# Fitting a minibinder to a grass dirigent protein

The strands and loops of this dirigent protein from the grass family, Poaceae, pose a chemical problem: greasy side chains lie among charges, hydroxyls and amides. A binder has to cover the former while compensating the latter for any water it displaces.

Target sequence: MATFQITPVLVERNELKFSGLYMYHTTSGPNRNQESLVSKNGLGSLVANNWEVRDGPDPNAKVIARAQSMHMNTGVNQIWQNFFCLAFEDGRFKGSTFQVMGLDVVRGEWAIVGGTGEFSMATGAIYKKFHKKTSEGDIVELTIHGFCPVLEGSKQDNHCSSSGA

Starting minibinder, 90 residues: SEEEAAVAEQILKDLVLNDLHGSIIRFMVEESDFPAEEKKKLLREYAADIEKKAREHLGKTNLPEVRARVRENAAQNLALVEEFLEELAQ

Folding the sequences together gives this model.
């Protein structure tokens, strides 16, 4: 039997401010991290991406997250919509994700529309700053400003409070 | 042949990636704090990459419709570069 309960609550939130993140967009060479799935001339093209995010601008810096995404060309003038999960795979936030979407070129930002793990119910923005062109692609610096609810027993690094030992 | 079709398919996939890369280059021009001379340098490097990729693709296939797509893709992306270079020259 399903149950449905609505209760008003006051919600304390953590403010999330992450910086110094560098996303590698590699379009050619042995480290290419994207693949065309649907090849149109413009509108309707679809690309899968697995862009690594490093904790510094050096190509030897540690990969701490990945933008696991699909891009769809949604306009005549190369307007691309990005839908991605920013998944942390190393460090304090390993296993937590942001759910992100937005147009690639407009105002240098993408919207955080959700999250998992320590970022459960997150909202906010990811700001982009072009960092460097490389011989095989580009590097974009990311700054994250978000908020997520403080969950019951969640002042530790795990929002579920189930991390026990 | 199957080999010719597979090469053609990979070329067409690569052309789409040029277009996605073009959106990042547009972002660089429109939203970065780089000086105009640095933006011009990066635009010329991107244009050179597009021209090189087009020559490589044209060398891999004799299929007329694929060759036409390669040339059209290069022309479209190079025209974007020229538009930005003209804007930065003002």
């Amino acid at each position: 039997m399903a149950t449905f309960q609505i209760t008003p609550v006051l919600v304390e939130r953590n403010e999330l401010k992450f910086s110094g993140l560098y996303m590698y967009h590699t379009t050619s060479g042995p480290n290419r991290n994207q693949e065309s799935l649907v090849s149109k001339n413009g509108l309707g093209s679809l690309v899968a991406n697995n862009w690594e995010v490093r904790d510094g601008p050096d190509p030897n810096a540690k990969v701490i997250a990945r933008a696991q995404s699909m891009h769809m060309n949604t306009g005549v003038n190369q307007i691309w919509q990005n839908f991605f999960c920013l998944a942390f795979e190393d460090g304090r936030f390993k296993g937590s994700t942001f759910q992100v979407m937005g147009l690639d070129v407009v105002r240098g930002e993408w919207a955080i529309v959700g999250g998992t793990g320590e970022f459960s119910m997150a909202t906010g923005a990811i700001y982009k700053k072009f960092h460097k062109k490389t011989s095989e692609g580009d590097i974009v610096e990311l700054t994250i400003h978000g908020f997520c609810p403080v969950l019951e027993g969640s002042k530790q690094d795990n929002h579920c409070s189930s991390s026990g030992a | 042949s199957e080999e010719e079709a597979a090469v053609a398919e990979q070329i067409l996939k690569d052309l789409v990636l040029n277009d996605l890369h073009g959106s990042i280059i547009r972002f660089m021009v429109e939203e970065s704090d780089f000086p105009a001379e640095e933006k011009k340098k990066l635009l010329r490097e991107y244009a050179a990459d597009i021209e090189k990729k087009a020559r490589e693709h044209l060398g891999k296939t004799n299929l007329p419709e694929v060759r036409a797509r390669v040339r059209e893709n290069a022309a479209q992306n190079l025209a974007l570069v020229e538009e930005f270079l003209e804007e930065l020259a003002q």

Every structure and binding outcome here is predicted by computation, and none is measured. Each mutant is compared with the parent, the best design so far, and its swaps are carried forward only if it improves on that parent.

## D19W and R69N

The binder's loop residue D19 rests on target Q78, and R69 in helix 4 rests on target N41. What happens with a large ring at the first site and a short amide at the second?

The mutant is expected to be a far weaker binder. It has no reliable modelled pose, so contacts cannot tell us which swap is responsible.

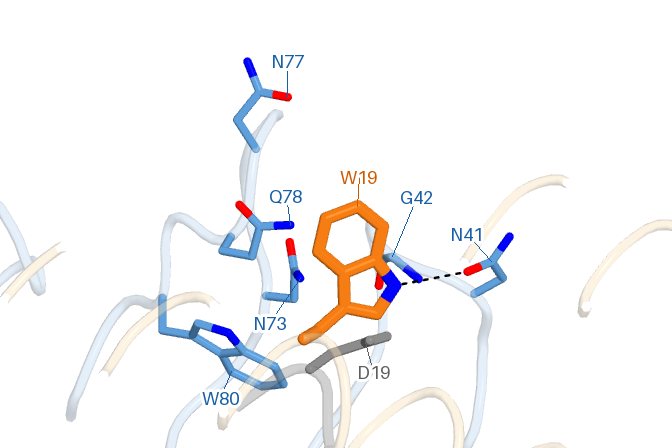
D19W near target N41, Q78 and W80, with the old side chain gray, the new one orange and target residues blue. Dashes in these pictures mark polar contacts in a single prediction; a bond that most other predictions lack is treated as absent in the text.

## L20M and E31W

In the binder's loops, L20 nestles against target V47, H71 and W80, while E31 meets target R107. Do methionine and tryptophan suit these places?

A far weaker binder is expected, again with no dependable pose. Either swap could disturb the fit, and their effects cannot be separated.

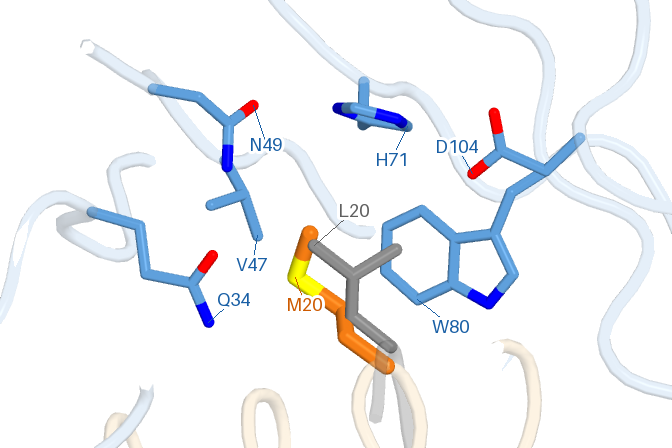
L20M, laid onto the parent's pose, near target V47, H71 and W80.

## D19S

Does the binder's loop need the acid D19 against target Q78, or will a small serine do?

This mutant is expected to bind about as well as the parent, which stays. S19 only grazes target Q78 and W80, and binder Y46 picks up target K133. The aspartate seems to contribute little here.

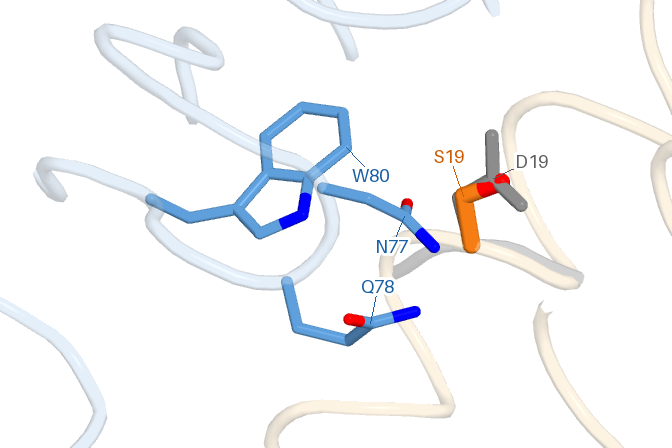
D19S beside target N77, Q78 and W80.

## D49N and K53H

On binder helix 3, D49 forms a salt bridge with target K133, and K53 brushes target T27. What follows from replacing both charged residues?

The result is expected to be a weaker binder. Neither new residue keeps a steady contact. Losing the salt bridge is a plausible cause, though D49N is not tested alone.

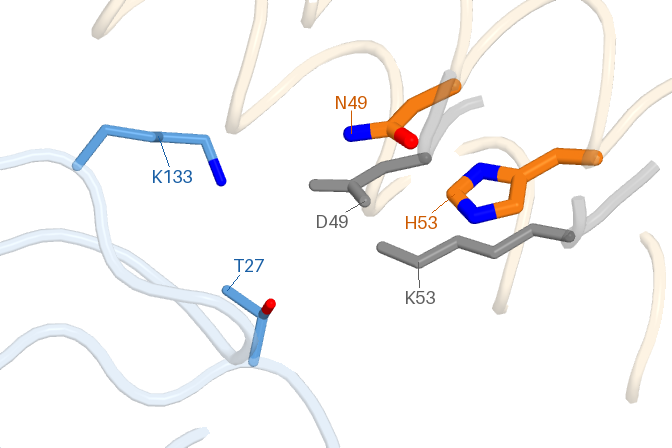
D49N and K53H with target T27 and K133.

## V16D

V16, in binder helix 1, lies against target S36, S39 and S45. How does a carboxylate fare in place of this small hydrophobe?

The mutant is expected to be a far stronger binder and becomes the parent. D16 hydrogen-bonds to target S39, S45 and the backbone of N41, probably satisfying donors that valine could only cover. Binder L12 and E31 also gain backbone hydrogen bonds to target S39 and F130 respectively, although binder K13 loses its salt bridge to target E35.

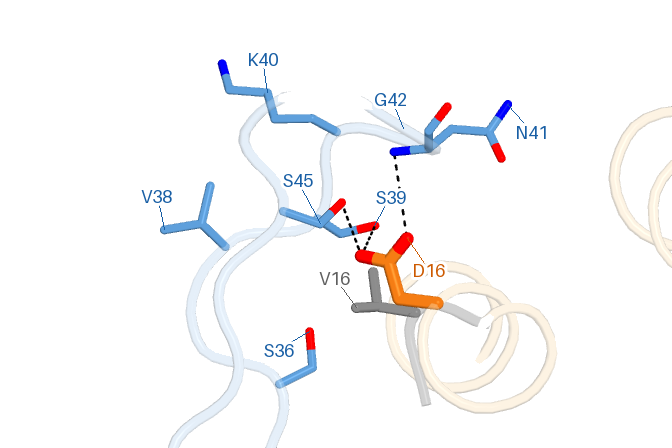
V16D among target S36, S39, N41 and S45.

## D19F and F34T

In the new parent's loops, D19 skims target N41, Q78 and W80, and F34 leans on target F130. Is it worth adding one ring while removing another?

Together the swaps are expected to give a weaker binder. F19 settles against all three neighbours, but T34 hardly reaches target F130, and binder R69 loses its hydrogen bond to target N41. The added packing may not repay those losses.

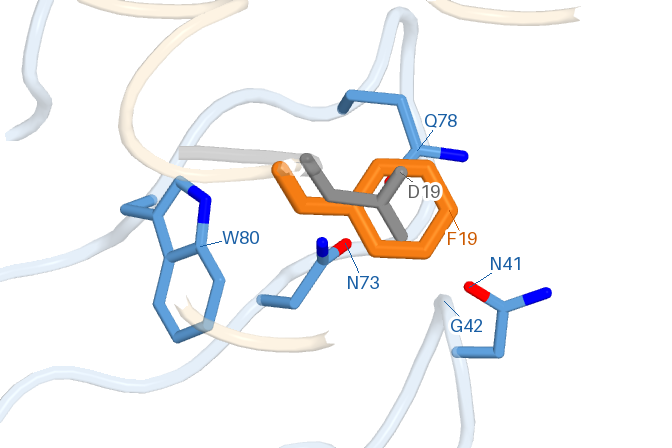
D19F near target N41, Q78 and W80.

## R26W

R26 on binder helix 2 lies against target V106. Would tryptophan make a better partner for that valine?

It is expected to make a weaker binder. W26 manages only a glancing contact with target V105, perhaps because a rigid ring cannot follow the path of arginine's flexible chain.

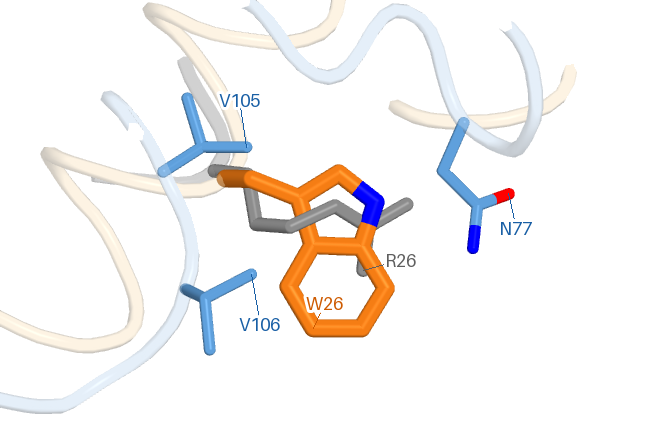
R26W with target N77, V105 and V106.

## M28Y

Also on helix 2, binder M28 presses on target F130. What if an aromatic tyrosine faces that ring instead?

A far weaker binder is expected. Y28 touches target F130 and V140, but binder I24, R26 and F27 lose their respective contacts with target D138, V106 and K129. The stiffer, bulkier residue probably shifts the helix.

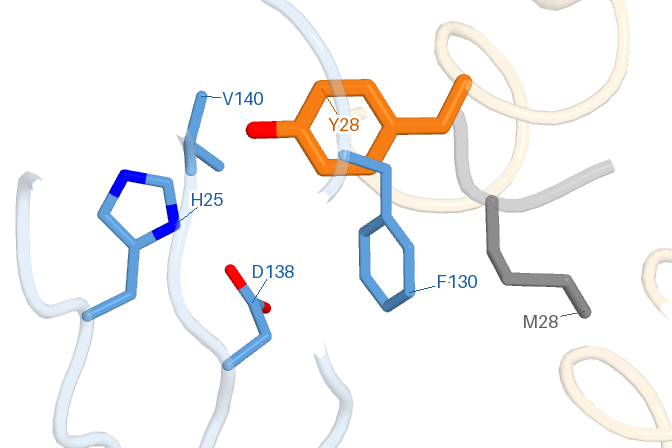
M28Y among target H25, F130, D138 and V140.

## L12M and R69Q

Binder L12 in helix 1 hydrogen-bonds through its backbone to target S39, and R69 in helix 4 bonds to target N41. How do methionine and glutamine compare?

This pair is expected to yield a far weaker binder. Q69 still bonds to target N41, but M12 loses the bond to target S39, and binder E31 loses its backbone bond to target F130. Such distant changes suggest that the whole binder shifts, with neither swap singled out.

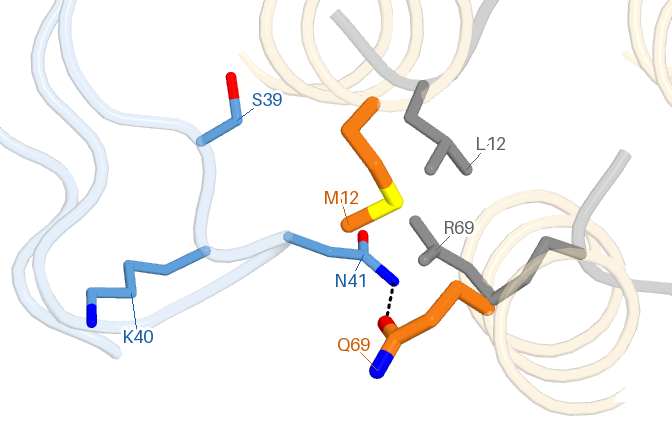
L12M and R69Q around target S39, K40 and N41.

## E31R

The binder's loop residue E31 hydrogen-bonds to the backbone of target R107 and pairs backbone to backbone with target F130. What does reversing its charge do?

The mutant is expected to be a far weaker binder. R31 rests on target R107 but makes neither bond. Arginine is a poor substitute for a hydrogen-bond acceptor, and the nearby target R107 and K128 may repel it.

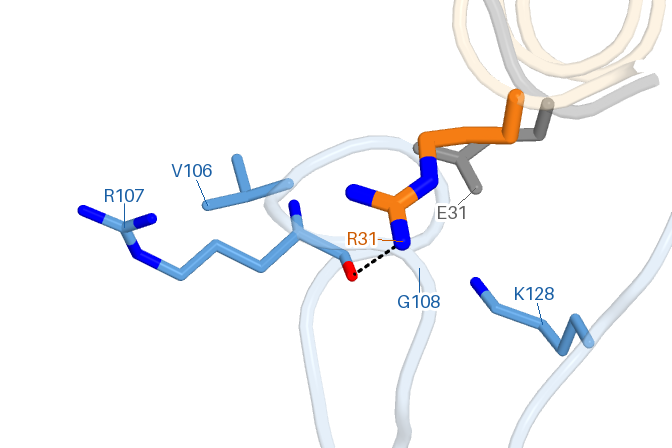
E31R beside target V106, R107, G108 and K128.

## H21T and E30I

Binder H21, in a loop, just reaches target T27, while E30 in helix 2 lies on target V106. Do two branched side chains fit better?

They are expected to produce a far weaker binder. Neither holds a steady contact, and binder L20, I24 and R26 each lose packing, although M28 gains some. Branching near the backbone might reshape the loop or the helix.

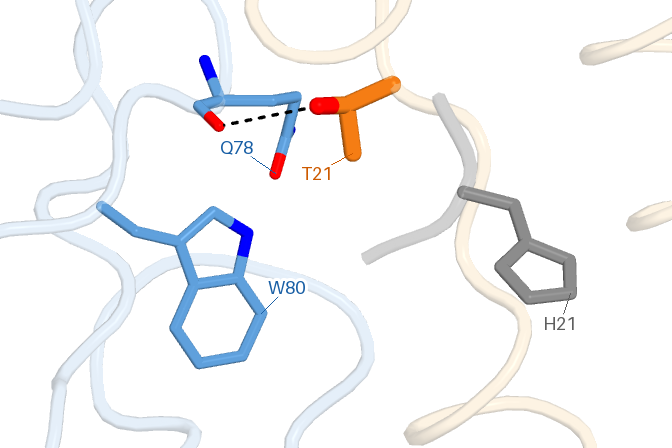
H21T, with the parent laid onto the mutant's pose, near target Q78 and W80.

## Y46S

Y46 on binder helix 3 lies along target K133. Can serine, a hydroxyl without the ring, stand in?

The expectation is a far weaker binder. S46 scarcely meets that lysine, binder E45 leaves it too, and binder E31 loses its backbone bond to target F130. The ring likely provides a shelf for the lysine's hydrocarbon stem.

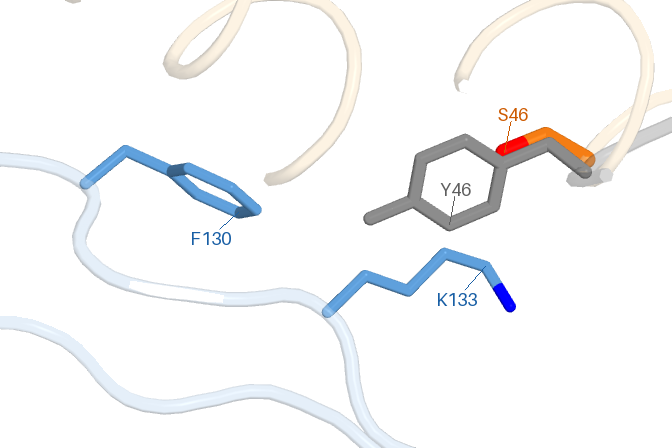
Y46S with target F130 and K133.

## L42F

Binder L42, a turn earlier on helix 3, also touches target K133. What comes of enlarging it to phenylalanine?

This mutant is expected to be a far weaker binder. F42 reaches target F130, K132 and K133, yet the backbone bond from binder E31 to target F130 disappears. The extra bulk may prop the binder away from the strand.

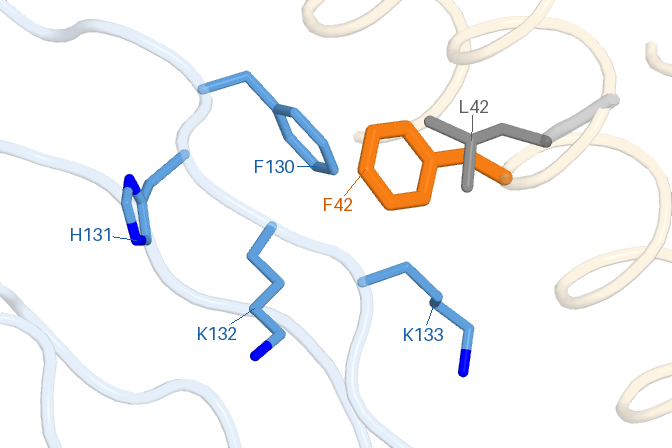
L42F along target F130, H131, K132 and K133.

## F27Q

From binder helix 2, F27 contacts target V106, K128, K129, F130 and V140. Would polar glutamine suit this mixed setting?

A weaker binder is expected. Q27 touches target K128 and bonds to its backbone but gives up the other contacts, and binder S23, E31 and R69 lose hydrogen bonds. The site appears to favor a broad nonpolar face.

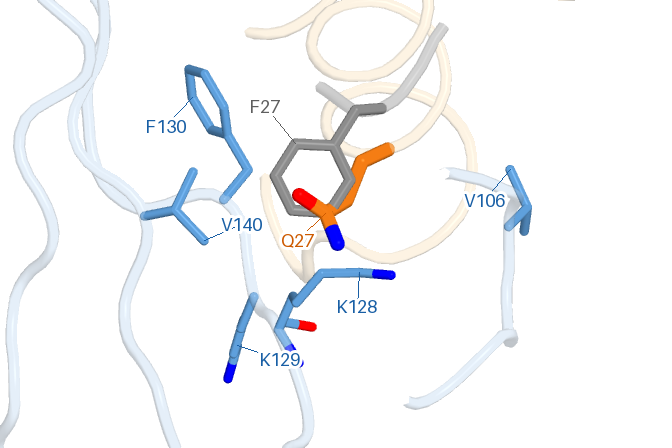
F27Q among target V106, K128, F130 and V140.

## S32V

The binder's loop residue S32 sits against target F130. Does a greasier valine help beside that ring?

The swap is expected to leave a weaker binder. V32 merely grazes target R107, and neighbouring binder E31 loses its backbone bond to target F130. The loop may need a small residue to keep its shape.

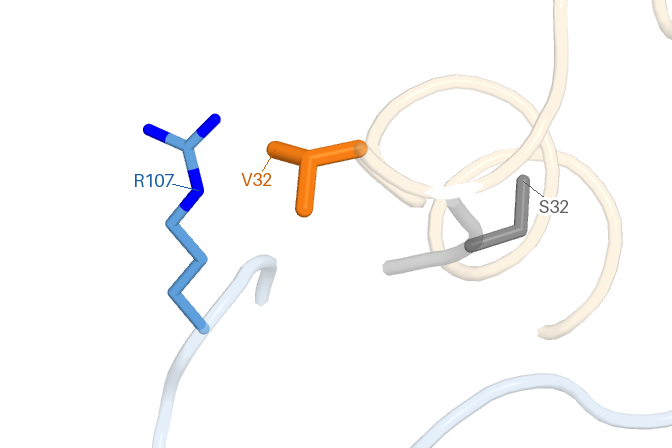
S32V, with the parent laid onto the mutant's pose, near target R107.

## K13L and F27Q

Binder K13 in helix 1 touches target S36, while F27 in helix 2 covers the patch around target F130. What happens when leucine at 13 accompanies glutamine at 27?

The combination is expected to be a far weaker binder. L13 spreads over target S36, L37 and V38, while Q27 again holds only target K128. Since F27Q alone costs less, K13L seems to add harm in this setting, which its new contacts do not explain.

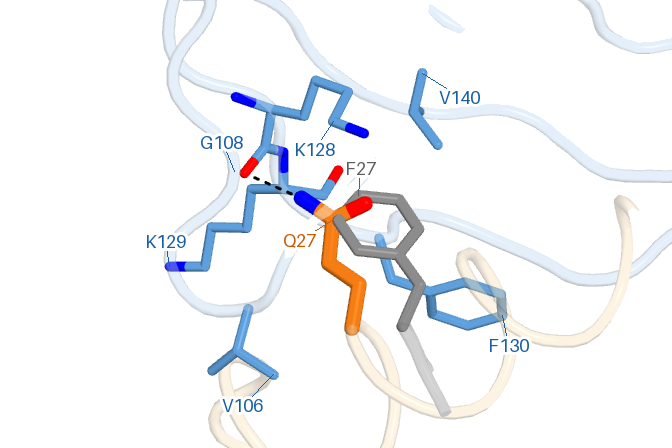
F27Q near target V106, G108, K128 and F130.

## E30S and S32I

Binder E30 in helix 2 meets target V106, and S32 in the following loop meets target F130. What if the first shrinks and the second grows?

The mutant is expected to be a weaker binder. I32 now lies on target R107, which S30 only brushes, and binder E31 loses its backbone bond to target F130. The resemblance to S32V suggests a distorted loop, though E30S may contribute.

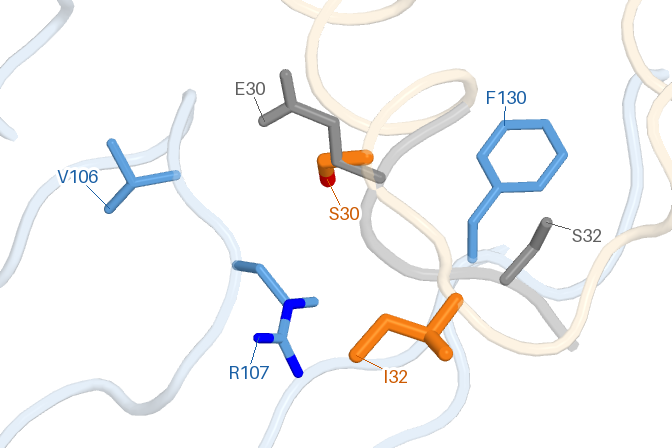
E30S and S32I with target V106, R107 and F130.

## L17N and D19S

In the loop after binder helix 1, L17 rests on target Q34 and V47, and D19 skims target N41, Q78 and W80. How do two neutral polar residues fare?

This mutant is expected to be a stronger binder, and both swaps are kept. N17 hydrogen-bonds to the side chain and backbone of target Q34. S19 bonds through its backbone to target T27 and touches target G137. The loop appears to rearrange, as binder H21 takes up target Q78 and W80 while binder L20 leaves target H71 and W80. D19S alone makes little difference in the starting design, hinting at a role for N17, but the parents differ and the swaps may cooperate.

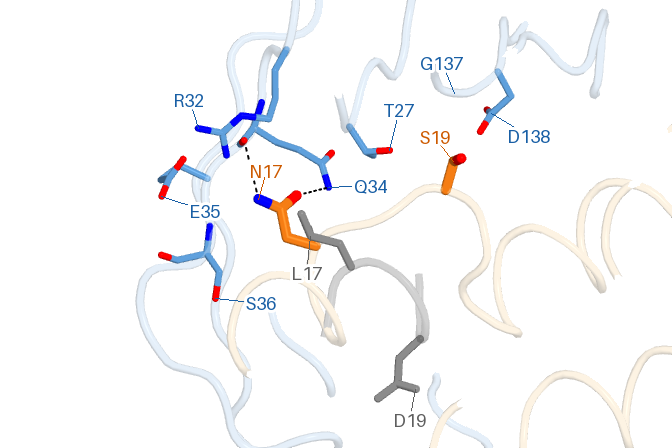
L17N and D19S near target T27, Q34 and G137.

## The design with V16D, L17N and D19S

The best design overall carries these three swaps and is expected to be a far stronger binder than the start, with a confidently predicted interface.

Final sequence: SEEEAAVAEQILKDLDNNSLHGSIIRFMVEESDFPAEEKKKLLREYAADIEKKAREHLGKTNLPEVRARVRENAAQNLALVEEFLEELAQ

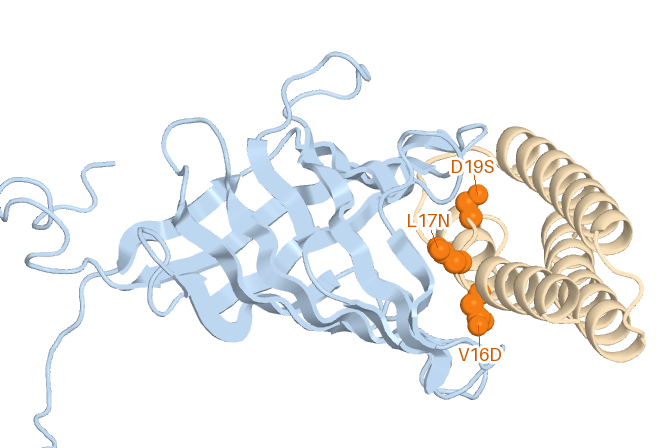
The whole final complex, with the target pale blue, the binder pale orange and side chains that differ from the start as orange spheres.

## What this target wants from a binder

Near the target's serines and amides, the predictions favor short polar side chains. The clearest case is aspartate at binder position 16, facing target S39, S45 and the backbone of K40 and N41. Binder N17 and S19 are favored as a pair, with H21 against target Q78 and W80.

Along the target strand from K128 to K133, they favor closely fitted packing: an aromatic ring at binder 27, flexible methionine at 28, leucine at 42 and tyrosine at 46. They also prefer glutamate at binder 31 and a small serine at 32, and many of the mutants predicted to be weaker lose the backbone bond between binder E31 and target F130. Binder F34 and D49 look worth keeping, though each is changed only alongside another swap.

The predictions argue against larger rings at binder 26, 28 and 42, a positive charge at 31 and branched hydrophobes at 32. A side chain that touches more of this target can still lower predicted binding, so judge each swap by what happens across the whole interface.